A binder for this site on plastocyanin from Burkholderiales faces a mixed chemical problem. Methionine, tryptophan and leucine side chains lie among histidines and charged groups, mostly on loops, so the binder must cover nonpolar surface without leaving buried polar groups unpaired.

Target sequence: MAAELSIQVLDRDGKPLPDAVVILESTATGARPQPKMEHAIEQEGMRFVPALSVVHLATKVNFVNLDRWDHHVRGGVVGPGGVYLDPSQGYAFRLAGKTPGKSPAREQRQYSQTGPQLLGCHLHASMRGHLYVTDSPWAAVSDAQGQLRLSGVPAGSGRLRVWHADELVETPAMAIQVLEGMAPVRMATQVAPLKKRAPAGPSYGY

Starting design, a 71-residue helical minibinder: SNAESTRRIDRALKELGPAIRKHHREKGEDQLLLFYKHTRGDFDARRGRLTREELDEYEHALEQIREILAQ

Predicted structure:
Amino acid sequence: MAAELSIQVLDRDGKPLPDAVVILESTATGARPQPKMEHAIEQEGMRFVPALSVVHLATKVNFVNLDRWDHHVRGGVVGPGGVYLDPSQGYAFRLAGKTPGKSPAREQRQYSQTGPQLLGCHLHASMRGHLYVTDSPWAAVSDAQGQLRLSGVPAGSGRLRVWHADELVETPAMAIQVLEGMAPVRMATQVAPLKKRAPAGPSYGY
Amino acid sequence: SNAESTRRIDRALKELGPAIRKHHREKGEDQLLLFYKHTRGDFDARRGRLTREELDEYEHALEQIREILAQ
């Protein structure tokens, strides 16, 4: 029997926490949703778009440069505190700037390690993004109200994990018993209250 | 040397400013101005700590700015 699991993620003060990645781990019997097979991460306006992605080990990630100048994509798995765990296992490549009349430069990757990754650019330190790789078919990102839904979840025992880029200490996994029609689940974290994010755009510098 | 490259890049970014702002006013689009501002801001923040590879990438960015301005 498959259920829909509604979750609200909360910061340290009990306020809604957007941009949190929630993963359900479950071995319960039941049909499993097919993971997303393709995902695009674009470079446009000096940003990674989307700035935060959740993908599966099976997902082919397409990096596409939509700006008129070259960009680098640098990436690798990060630990608590947001630093690369093993710089020798990271990757980097250049995507040529878009030329009128030509298809944008593109590079595809598929990942072999789960966990959060930091995306960056060698030249533009302010150009950052995140990518979370999971081996679970049940993963989502919380919205502006800290809310997310996981669909096709088998009834039974499972564990919920949460990750957020501003998390200084990993939040322990939360044991859960999934029931059809169950009430929404609240997940507390130790993430500090959300600061208003400065808009991306031409106001950088000067 | 890295110091020579740093000084050269700094001078070039300063010299390009007026042309970039003129291009922005005349073309009515802000993409090159955005690229320039990010490049200058990140360079200024890190200029004493740049590796050879990073300096080469700033030289490349300057070349791309000049190519666009020449169009």
């Amino acid at each position: 029997m498959a259920a829909e699991l509604s979750i609200q993620v909360l910061d340290r003060d009990g306020k809604p926490l957007p941009d949190a990645v929630v993963i359900l781990e479950s071995t319960a019997t039941g049909a499993r949703p097919q993971p997303k097979m393709e995902h695009a991460i674009e470079q446009e306006g000096m940003r990674f778009v989307p700035a935060l992605s959740v993908v599966h080990l099976a997902t082919k990630v397409n990096f596409v440069n939509l700006d008129r100048w070259d960009h680098h994509v640098r990436g690798g798995v990060v630990g608590p505190g947001g630093v690369y765990l093993d710089p020798s296992q990271g990757y980097a490549f250049r995507l040529a700037g878009k030329t009128p009349g030509k298809s944008p430069a593109r590079e595809q990757r598929q990942y072999s390690q789960t966990g959060p990754q930091l995306l960056g650019c060698h030249l533009h330190a302010s150009m950052r993004g995140h990518l979370y790789v999971t081996d679970s078919p049940w993963a989502a990102v919380s919205d502006a109200q800290g809310q997310l839904r996981l669909s096709g979840v088998p009834a039974g025992s499972g564990r919920l994990r949460v990750w957020h880029a501003d998390e200084l200490v990993e939040t322990p996994a939360m044991a859960i018993q999934v029931l059809e029609g169950m009430a929404p689940v609240r997940m507390a974290t130790q993430v500090a209250p959300l600061k208003k994010r400065a808009p991306a755009g031409p106001s950088y510098g000067y | 040397s890295n110091a020579e490259s740093t000084r050269r890049i700094d001078r070039a970014l300063k010299e390009l400013g007026p042309a970039i702002r003129k291009h922005h006013r005349e073309k009515g689009e802000d993409q090159l101005l955005l690229f320039y501002k990010h490049t200058r801001g990140d360079f200024d923040a890190r200029r004493g700590r740049l590796t050879r590879e990073e300096l080469d990438e700033y030289e490349h960015a300057l070349e791309q700015i000049r190519e666009i301005l020449a169009q």

All structures and binding effects described here are computed predictions rather than measurements.

The binder's second helix lies against target Met46, Trp69 and the loop from His122 to Ser126. Its third helix meets target Arg68 through Asp70, Leu123, and the strand residues His72 and Arg94. Each round applies changes to the running best binder, initially the starting design.

## Round 1: Glu29Trp/Thr39Tyr

Glu29Trp/Thr39Tyr is predicted to impair binding. In the starting binder, loop residue Glu29 forms a salt bridge with target Arg68, and Thr39 in helix 2 hydrogen-bonds to target His124. Large aromatics may suit these polar sites poorly, but the variant cannot be placed reliably, and neither change can be blamed alone.

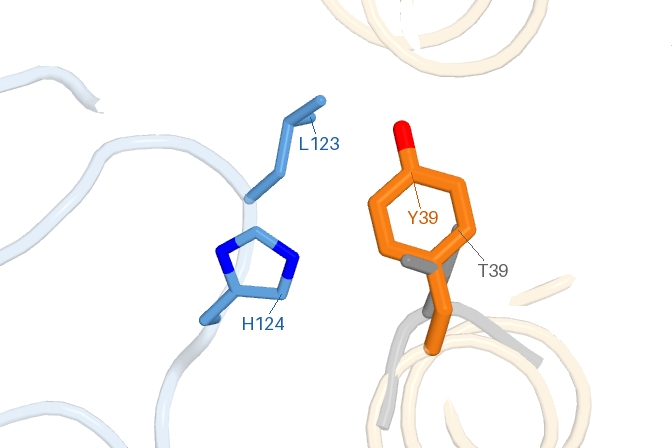
Thr39Tyr near target Leu123 and His124, with the old side chain gray, the new one orange and target residues blue. Throughout, dashed lines are the polar contacts of just the one model drawn; only those that persist from model to model count as bonds in the text.

## Round 2: Arg46Met/Glu57Leu

Predicted affinity decreases sharply with Arg46Met/Glu57Leu. Binder Arg46, in helix 2, hydrogen-bonds to the backbone of target His122 and Leu123, while Glu57, in helix 3, rests against target His72 and pairs with Arg94. Nonpolar replacements plausibly forfeit useful polar interactions, although their own contacts are uncertain.

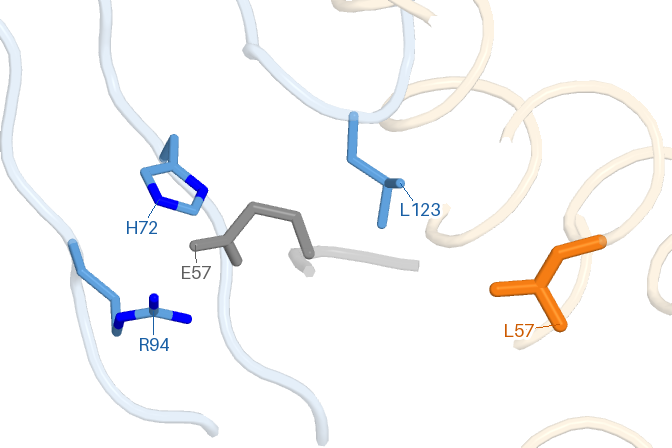
Glu57Leu, overlaid on the earlier pose, with target His72, Arg94 and Leu123.

## Round 3: Glu54Gln

Glu54Gln is predicted to bind much more weakly. Binder Glu54, in helix 3, only grazes target His122, and glutamine keeps its size while removing its charge. No dependable arrangement of the complex emerges, and the marginal original contact does not explain so large an effect.

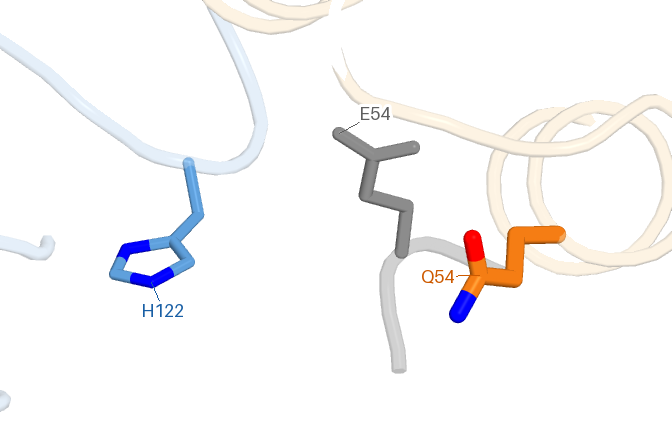
Glu54Gln, overlaid on the earlier pose, beside target His122.

## Round 4: His38Gln/Asp42Thr

His38Gln/Asp42Thr is predicted to impair binding severely. In helix 2, binder His38 lies against target Met46 and Tyr204 and hydrogen-bonds to Ser126. Binder Asp42 touches target His124 and bonds to Ser126 and the Ala125 backbone. Threonine may be unable to reproduce the carboxylate's bonds, but the changes are not separated and the new geometry is unresolved.

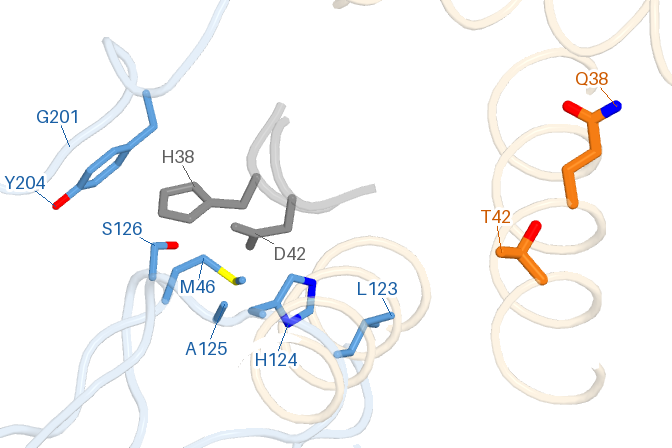
His38Gln/Asp42Thr, overlaid on the earlier pose, with target Met46, His124, Ala125, Ser126 and Tyr204.

## Round 5: His60Asn/Gln64Phe

With His60Asn/Gln64Phe, predicted affinity decreases. Both original helix 3 residues hydrogen-bond to target Asp70, and binder Gln64 also leans on target Trp69. A phenyl ring cannot supply such bonds, which may leave the aspartate poorly paired, though the variant's placement is uncertain. The starting design remains the running best.

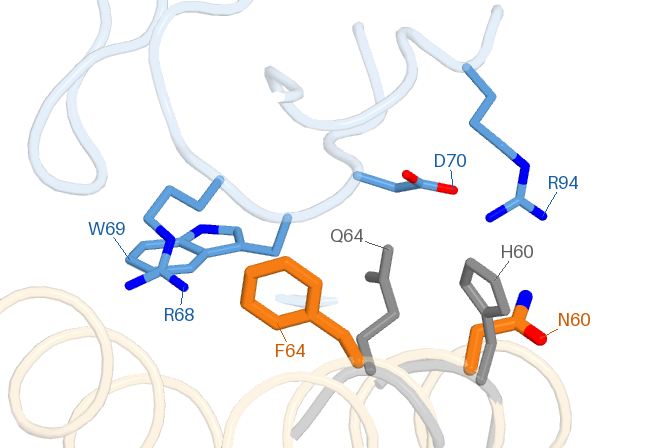
His60Asn/Gln64Phe, overlaid on the earlier pose, with target Arg68, Trp69, Asp70 and Arg94.

## Round 6: His38Val/Ile65Met

His38Val/Ile65Met is predicted to improve binding greatly. Binder Val38 fits against target Met46 and His124, giving up histidine's contacts with Ser126 and Tyr204. Elsewhere, binder Glu57 gains a hydrogen bond to target His72, and binder Lys37 loses its packing against target Tyr206.

Binder position 65, in helix 3, makes no lasting target contact before or after. A compact nonpolar fit at position 38 is therefore the likelier explanation, although an indirect contribution from Met65 remains possible. Both changes are carried forward.

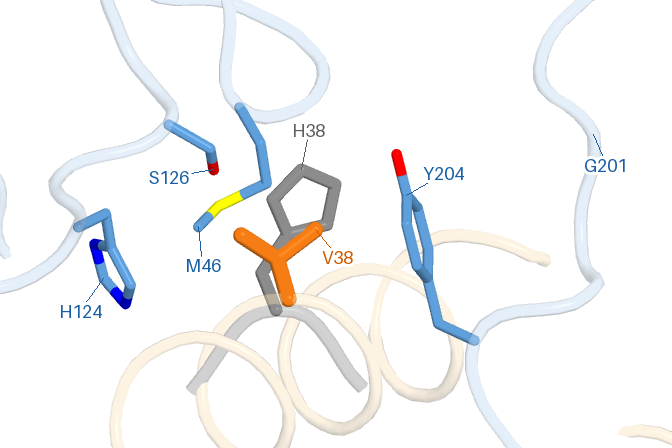
His38Val among target Met46, His124, Ser126 and Tyr204.

## Round 7: Glu29Asp/Ile68Leu

The Glu29Asp/Ile68Leu variant is predicted to bind more tightly. Binder Asp29 keeps the salt bridge to target Arg68, and binder Leu68, in helix 3, keeps the packing against that arginine. Hydrogen bonds from binder Asp42 to the target Ala125 backbone and from binder Gln64 to the target Asp70 side chain disappear. The same chemistry in different shapes may fit the arginine better, but the contacts show no clear cause. Both changes enter the running best.

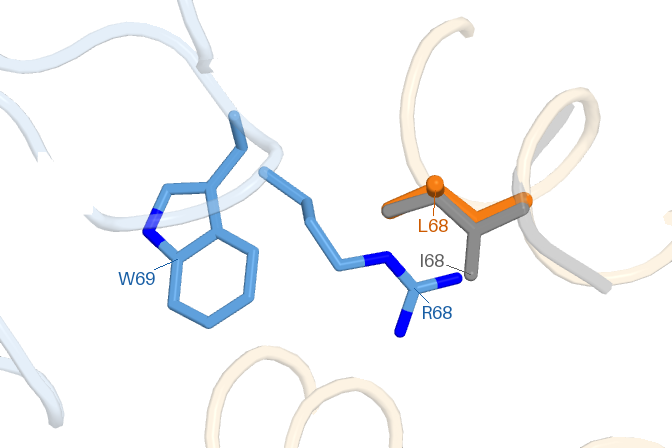
Ile68Leu beside target Arg68 and Trp69.

## Round 8: Leu34Tyr/Glu57Tyr

Leu34Tyr/Glu57Tyr brings a large decrease in predicted affinity. In helix 2, binder Tyr34 retains leucine's contacts with target Gly45 and Met46 and adds Tyr204. Binder Tyr57 spreads across target His72, His122 and Leu123, without the salt bridge to Arg94. Broader contact need not mean a better fit, and either ring may be too bulky.

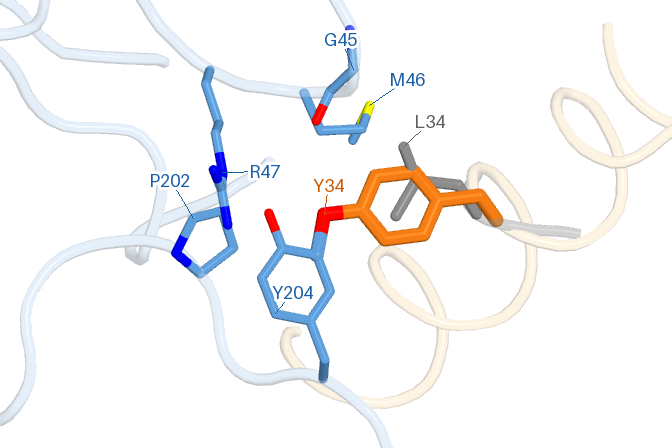
Leu34Tyr with target Gly45, Met46 and Tyr204.

## Round 9: Asp29Trp/Gln71Tyr

Asp29Trp/Gln71Tyr is predicted to bind far more weakly. The binder loses the carboxylate that pairs with target Arg68, along with its terminal Gln71, which only brushes that arginine. The new contacts cannot be assigned. As in round 1, losing the salt bridge is a plausible cause, but tryptophan again arrives with a second change.

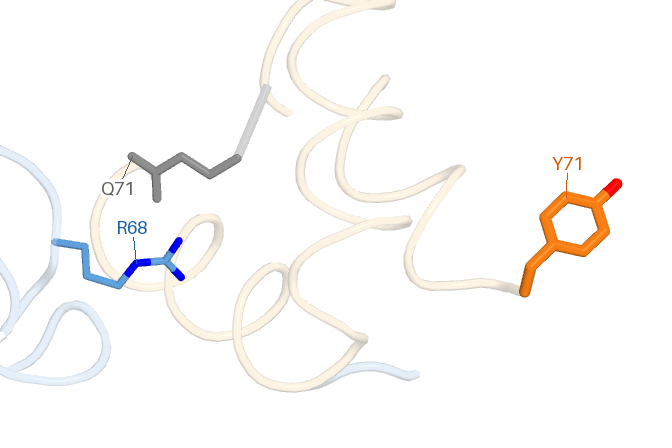
Gln71Tyr, overlaid on the earlier pose, near target Arg68.

## Round 10: Leu32Glu/Leu34Ile

Predicted affinity decreases steeply with Leu32Glu/Leu34Ile. Binder Leu32, in helix 2, scarcely reaches target Arg68, whereas Glu32 forms a salt bridge with it. Binder Ile34 keeps contact with target Met46 but loses Gly45, and binder His60 stops packing against target Asp70. Poorer packing, or the cost of stripping water from glutamate, may outweigh the new ion pair.

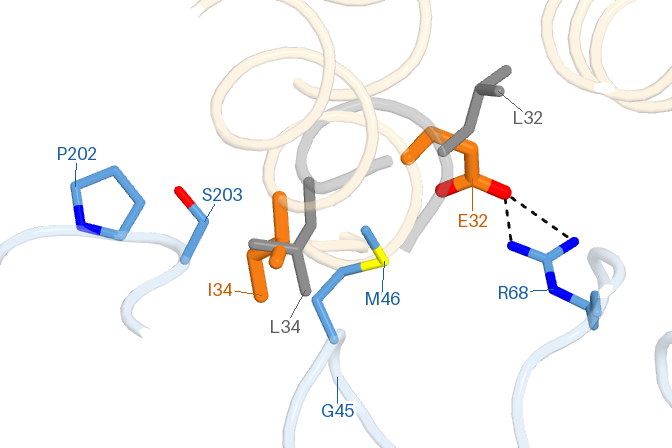
Leu32Glu/Leu34Ile with target Gly45, Met46 and Arg68.

## Round 11: Leu32Tyr

Leu32Tyr is predicted to impair binding. The ring reaches target Arg68 and Trp69, and some hydrogen bonds form elsewhere, but binder Leu68 and His60 lose their packing against target Arg68 and Asp70, respectively. Tyrosine may gain its contacts at the expense of more useful ones.

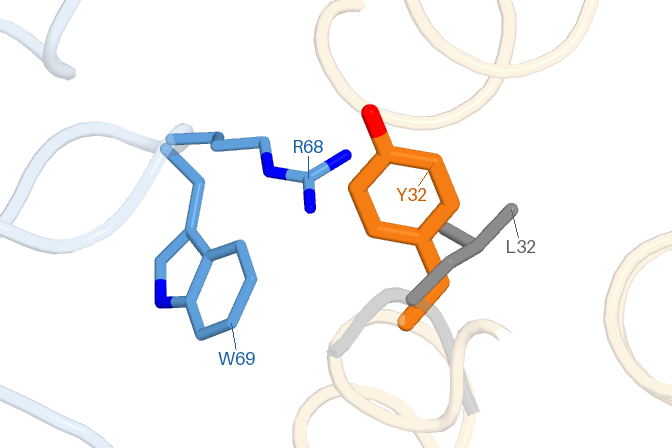
Leu32Tyr beside target Arg68 and Trp69.

## Round 12: Phe35Ile

Phe35Ile is predicted to bind much more weakly. Both side chains touch target Trp69 from helix 2, but branched isoleucine probably cannot match the broad face of an aromatic ring. The hydrogen bonds lost in round 7 return, as they do in rounds 10 and 11, without rescuing the variant. Binder His60 again loses its packing against target Asp70.

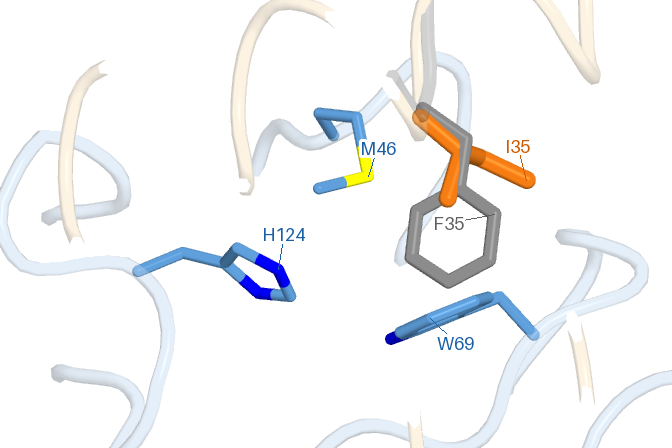
Phe35Ile among target Met46, Trp69 and His124.

## Round 13: Tyr58Gly

Predicted affinity increases with Tyr58Gly. Binder Tyr58, in helix 3, lies against target Leu123 and hydrogen-bonds to its backbone, while glycine hardly reaches it. New packing appears, however, between binder Leu50 and target Leu123, binder Phe35 and target Met46, and binder Asp42 and target Ser126. Although glycine usually destabilizes helices, removing the ring may let the binder settle closer. The change joins the running best.

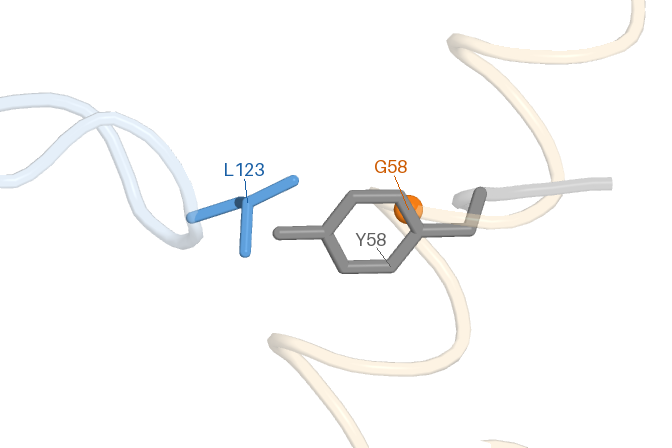
Tyr58Gly beside target Leu123.

## Round 14: Glu54Asp

Glu54Asp leaves predicted affinity about the same. In the running best, binder Glu54 now rests against target His122 and Leu123. The shorter aspartate gives up the histidine contact but hydrogen-bonds to the leucine's backbone, while binder Glu57 shifts from target His72 toward Leu123. These exchanges appear to balance, and the change is not kept.

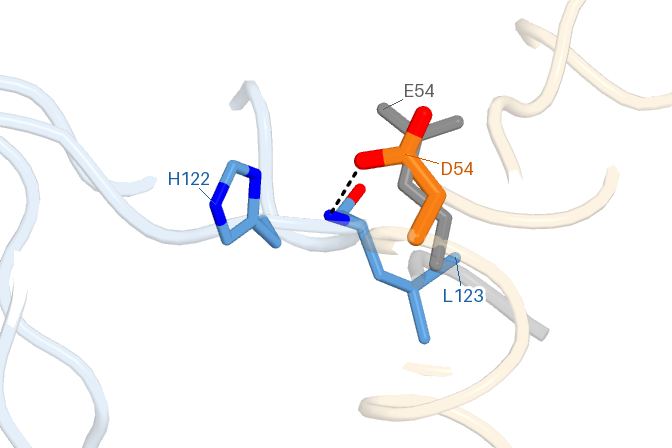
Glu54Asp with target His122 and Leu123.

## Round 15: Glu57Gln

Glu57Gln is predicted to bind about as tightly as the running best. Glutamine stays against target His72 and His122, trading the Arg94 salt bridge and His72 hydrogen bond for bonds to His122 and the Leu123 backbone. The charge thus seems dispensable when other polar contacts replace it. The binder retains Glu57.

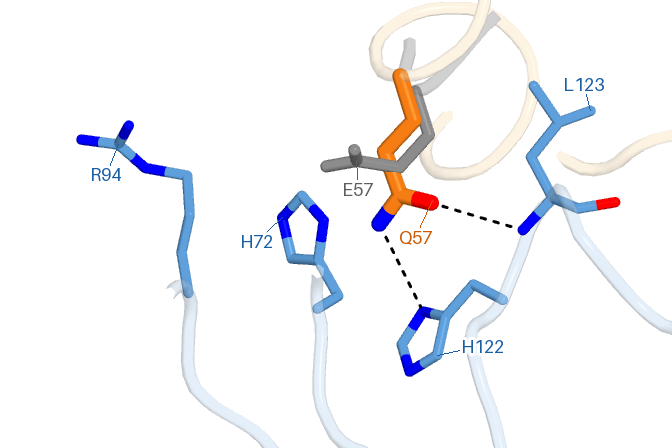
Glu57Gln among target His72, Arg94, His122 and Leu123.

## Round 16: Glu54Ala

Predicted affinity is essentially unchanged by Glu54Ala, which is not carried forward. Alanine still touches target His122 and Leu123, suggesting that the atoms nearest the binder backbone suffice. A simple need for negative charge therefore cannot account for all the results at this position, although round 3 uses a different parent design.

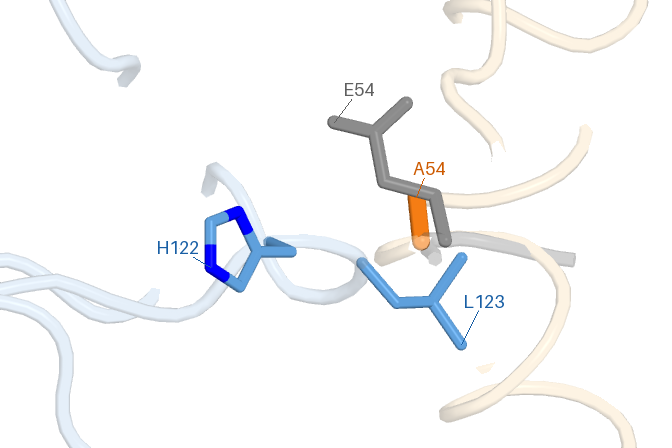
Glu54Ala with target His122 and Leu123.

## Round 17: His60Val/Gln64Trp

His60Val/Gln64Trp is predicted to impair binding. Binder His60 hydrogen-bonds to target Asp70 and Arg94, whereas valine makes only glancing contact with the aspartate. Binder Trp64 covers target Arg68, Trp69 and Asp70 but lacks glutamine's bond to the Asp70 backbone. Together with round 5, this suggests that added aromatic surface does not replace the polar pairing here.

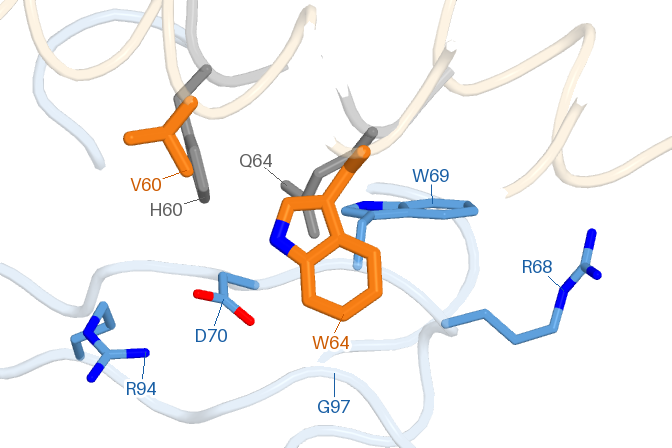
His60Val/Gln64Trp with target Arg68, Trp69, Asp70 and Arg94.

## Round 18: Gly41Gln/Ala45Thr

Gly41Gln/Ala45Thr has no appreciable effect on predicted affinity. Neither helix 2 position engages the target consistently, before or after, which probably explains why larger polar side chains are tolerated. The running best stands.

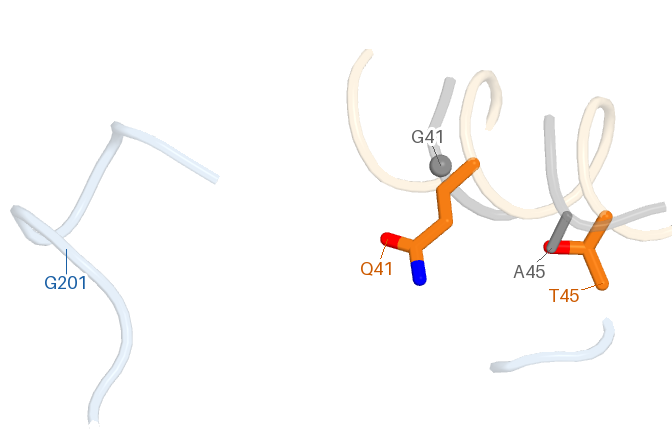
Gly41Gln/Ala45Thr with target Gly201.

## What the target asks of a binder

The best design overall carries Glu29Asp/His38Val/Tyr58Gly/Ile65Met/Ile68Leu. It is predicted to bind much more tightly than the starting design, and its interface is modelled with confidence.

Final sequence: SNAESTRRIDRALKELGPAIRKHHREKGDDQLLLFYKVTRGDFDARRGRLTREELDEGEHALEQMRELLAQ

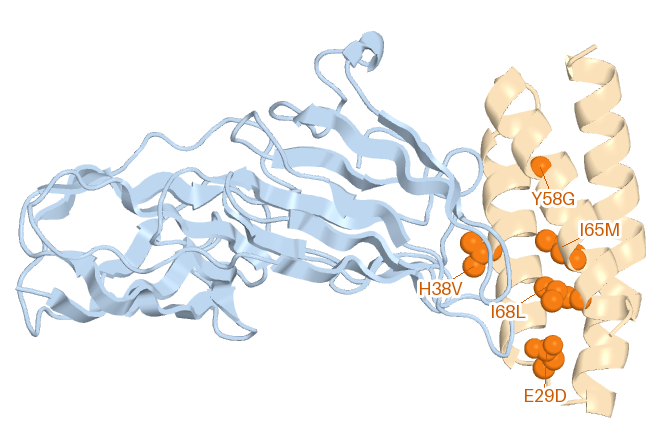
The final complex, with the target pale blue, the binder pale orange and side chains that differ from the start as orange spheres.

The predictions favor a nonpolar patch on binder helix 2 against target Met46 and Trp69: leucine at position 34, an aromatic ring at 35 and compact valine at 38. Beside it, they favor polar partners, with binder Thr39 and Asp42 bonding to target His124 and Ser126, and binder His60 and Gln64 bonding to target Asp70. Target Arg68 is best served by a short acid at binder position 29 and leucine at 68. Apart from the ring at 35, these preferences rest on paired changes.

Near target His122 and Leu123, the predictions favor leaving room at binder position 58 and keeping glutamate or glutamine at 57. With Gly58 present, binder position 54 accepts glutamate, aspartate or alanine. They argue against replacing the polar contacts with large aromatics, or recruiting binder Leu32 to the interface as glutamate or tyrosine. An added contact is expected to help only when the surrounding interface still fits.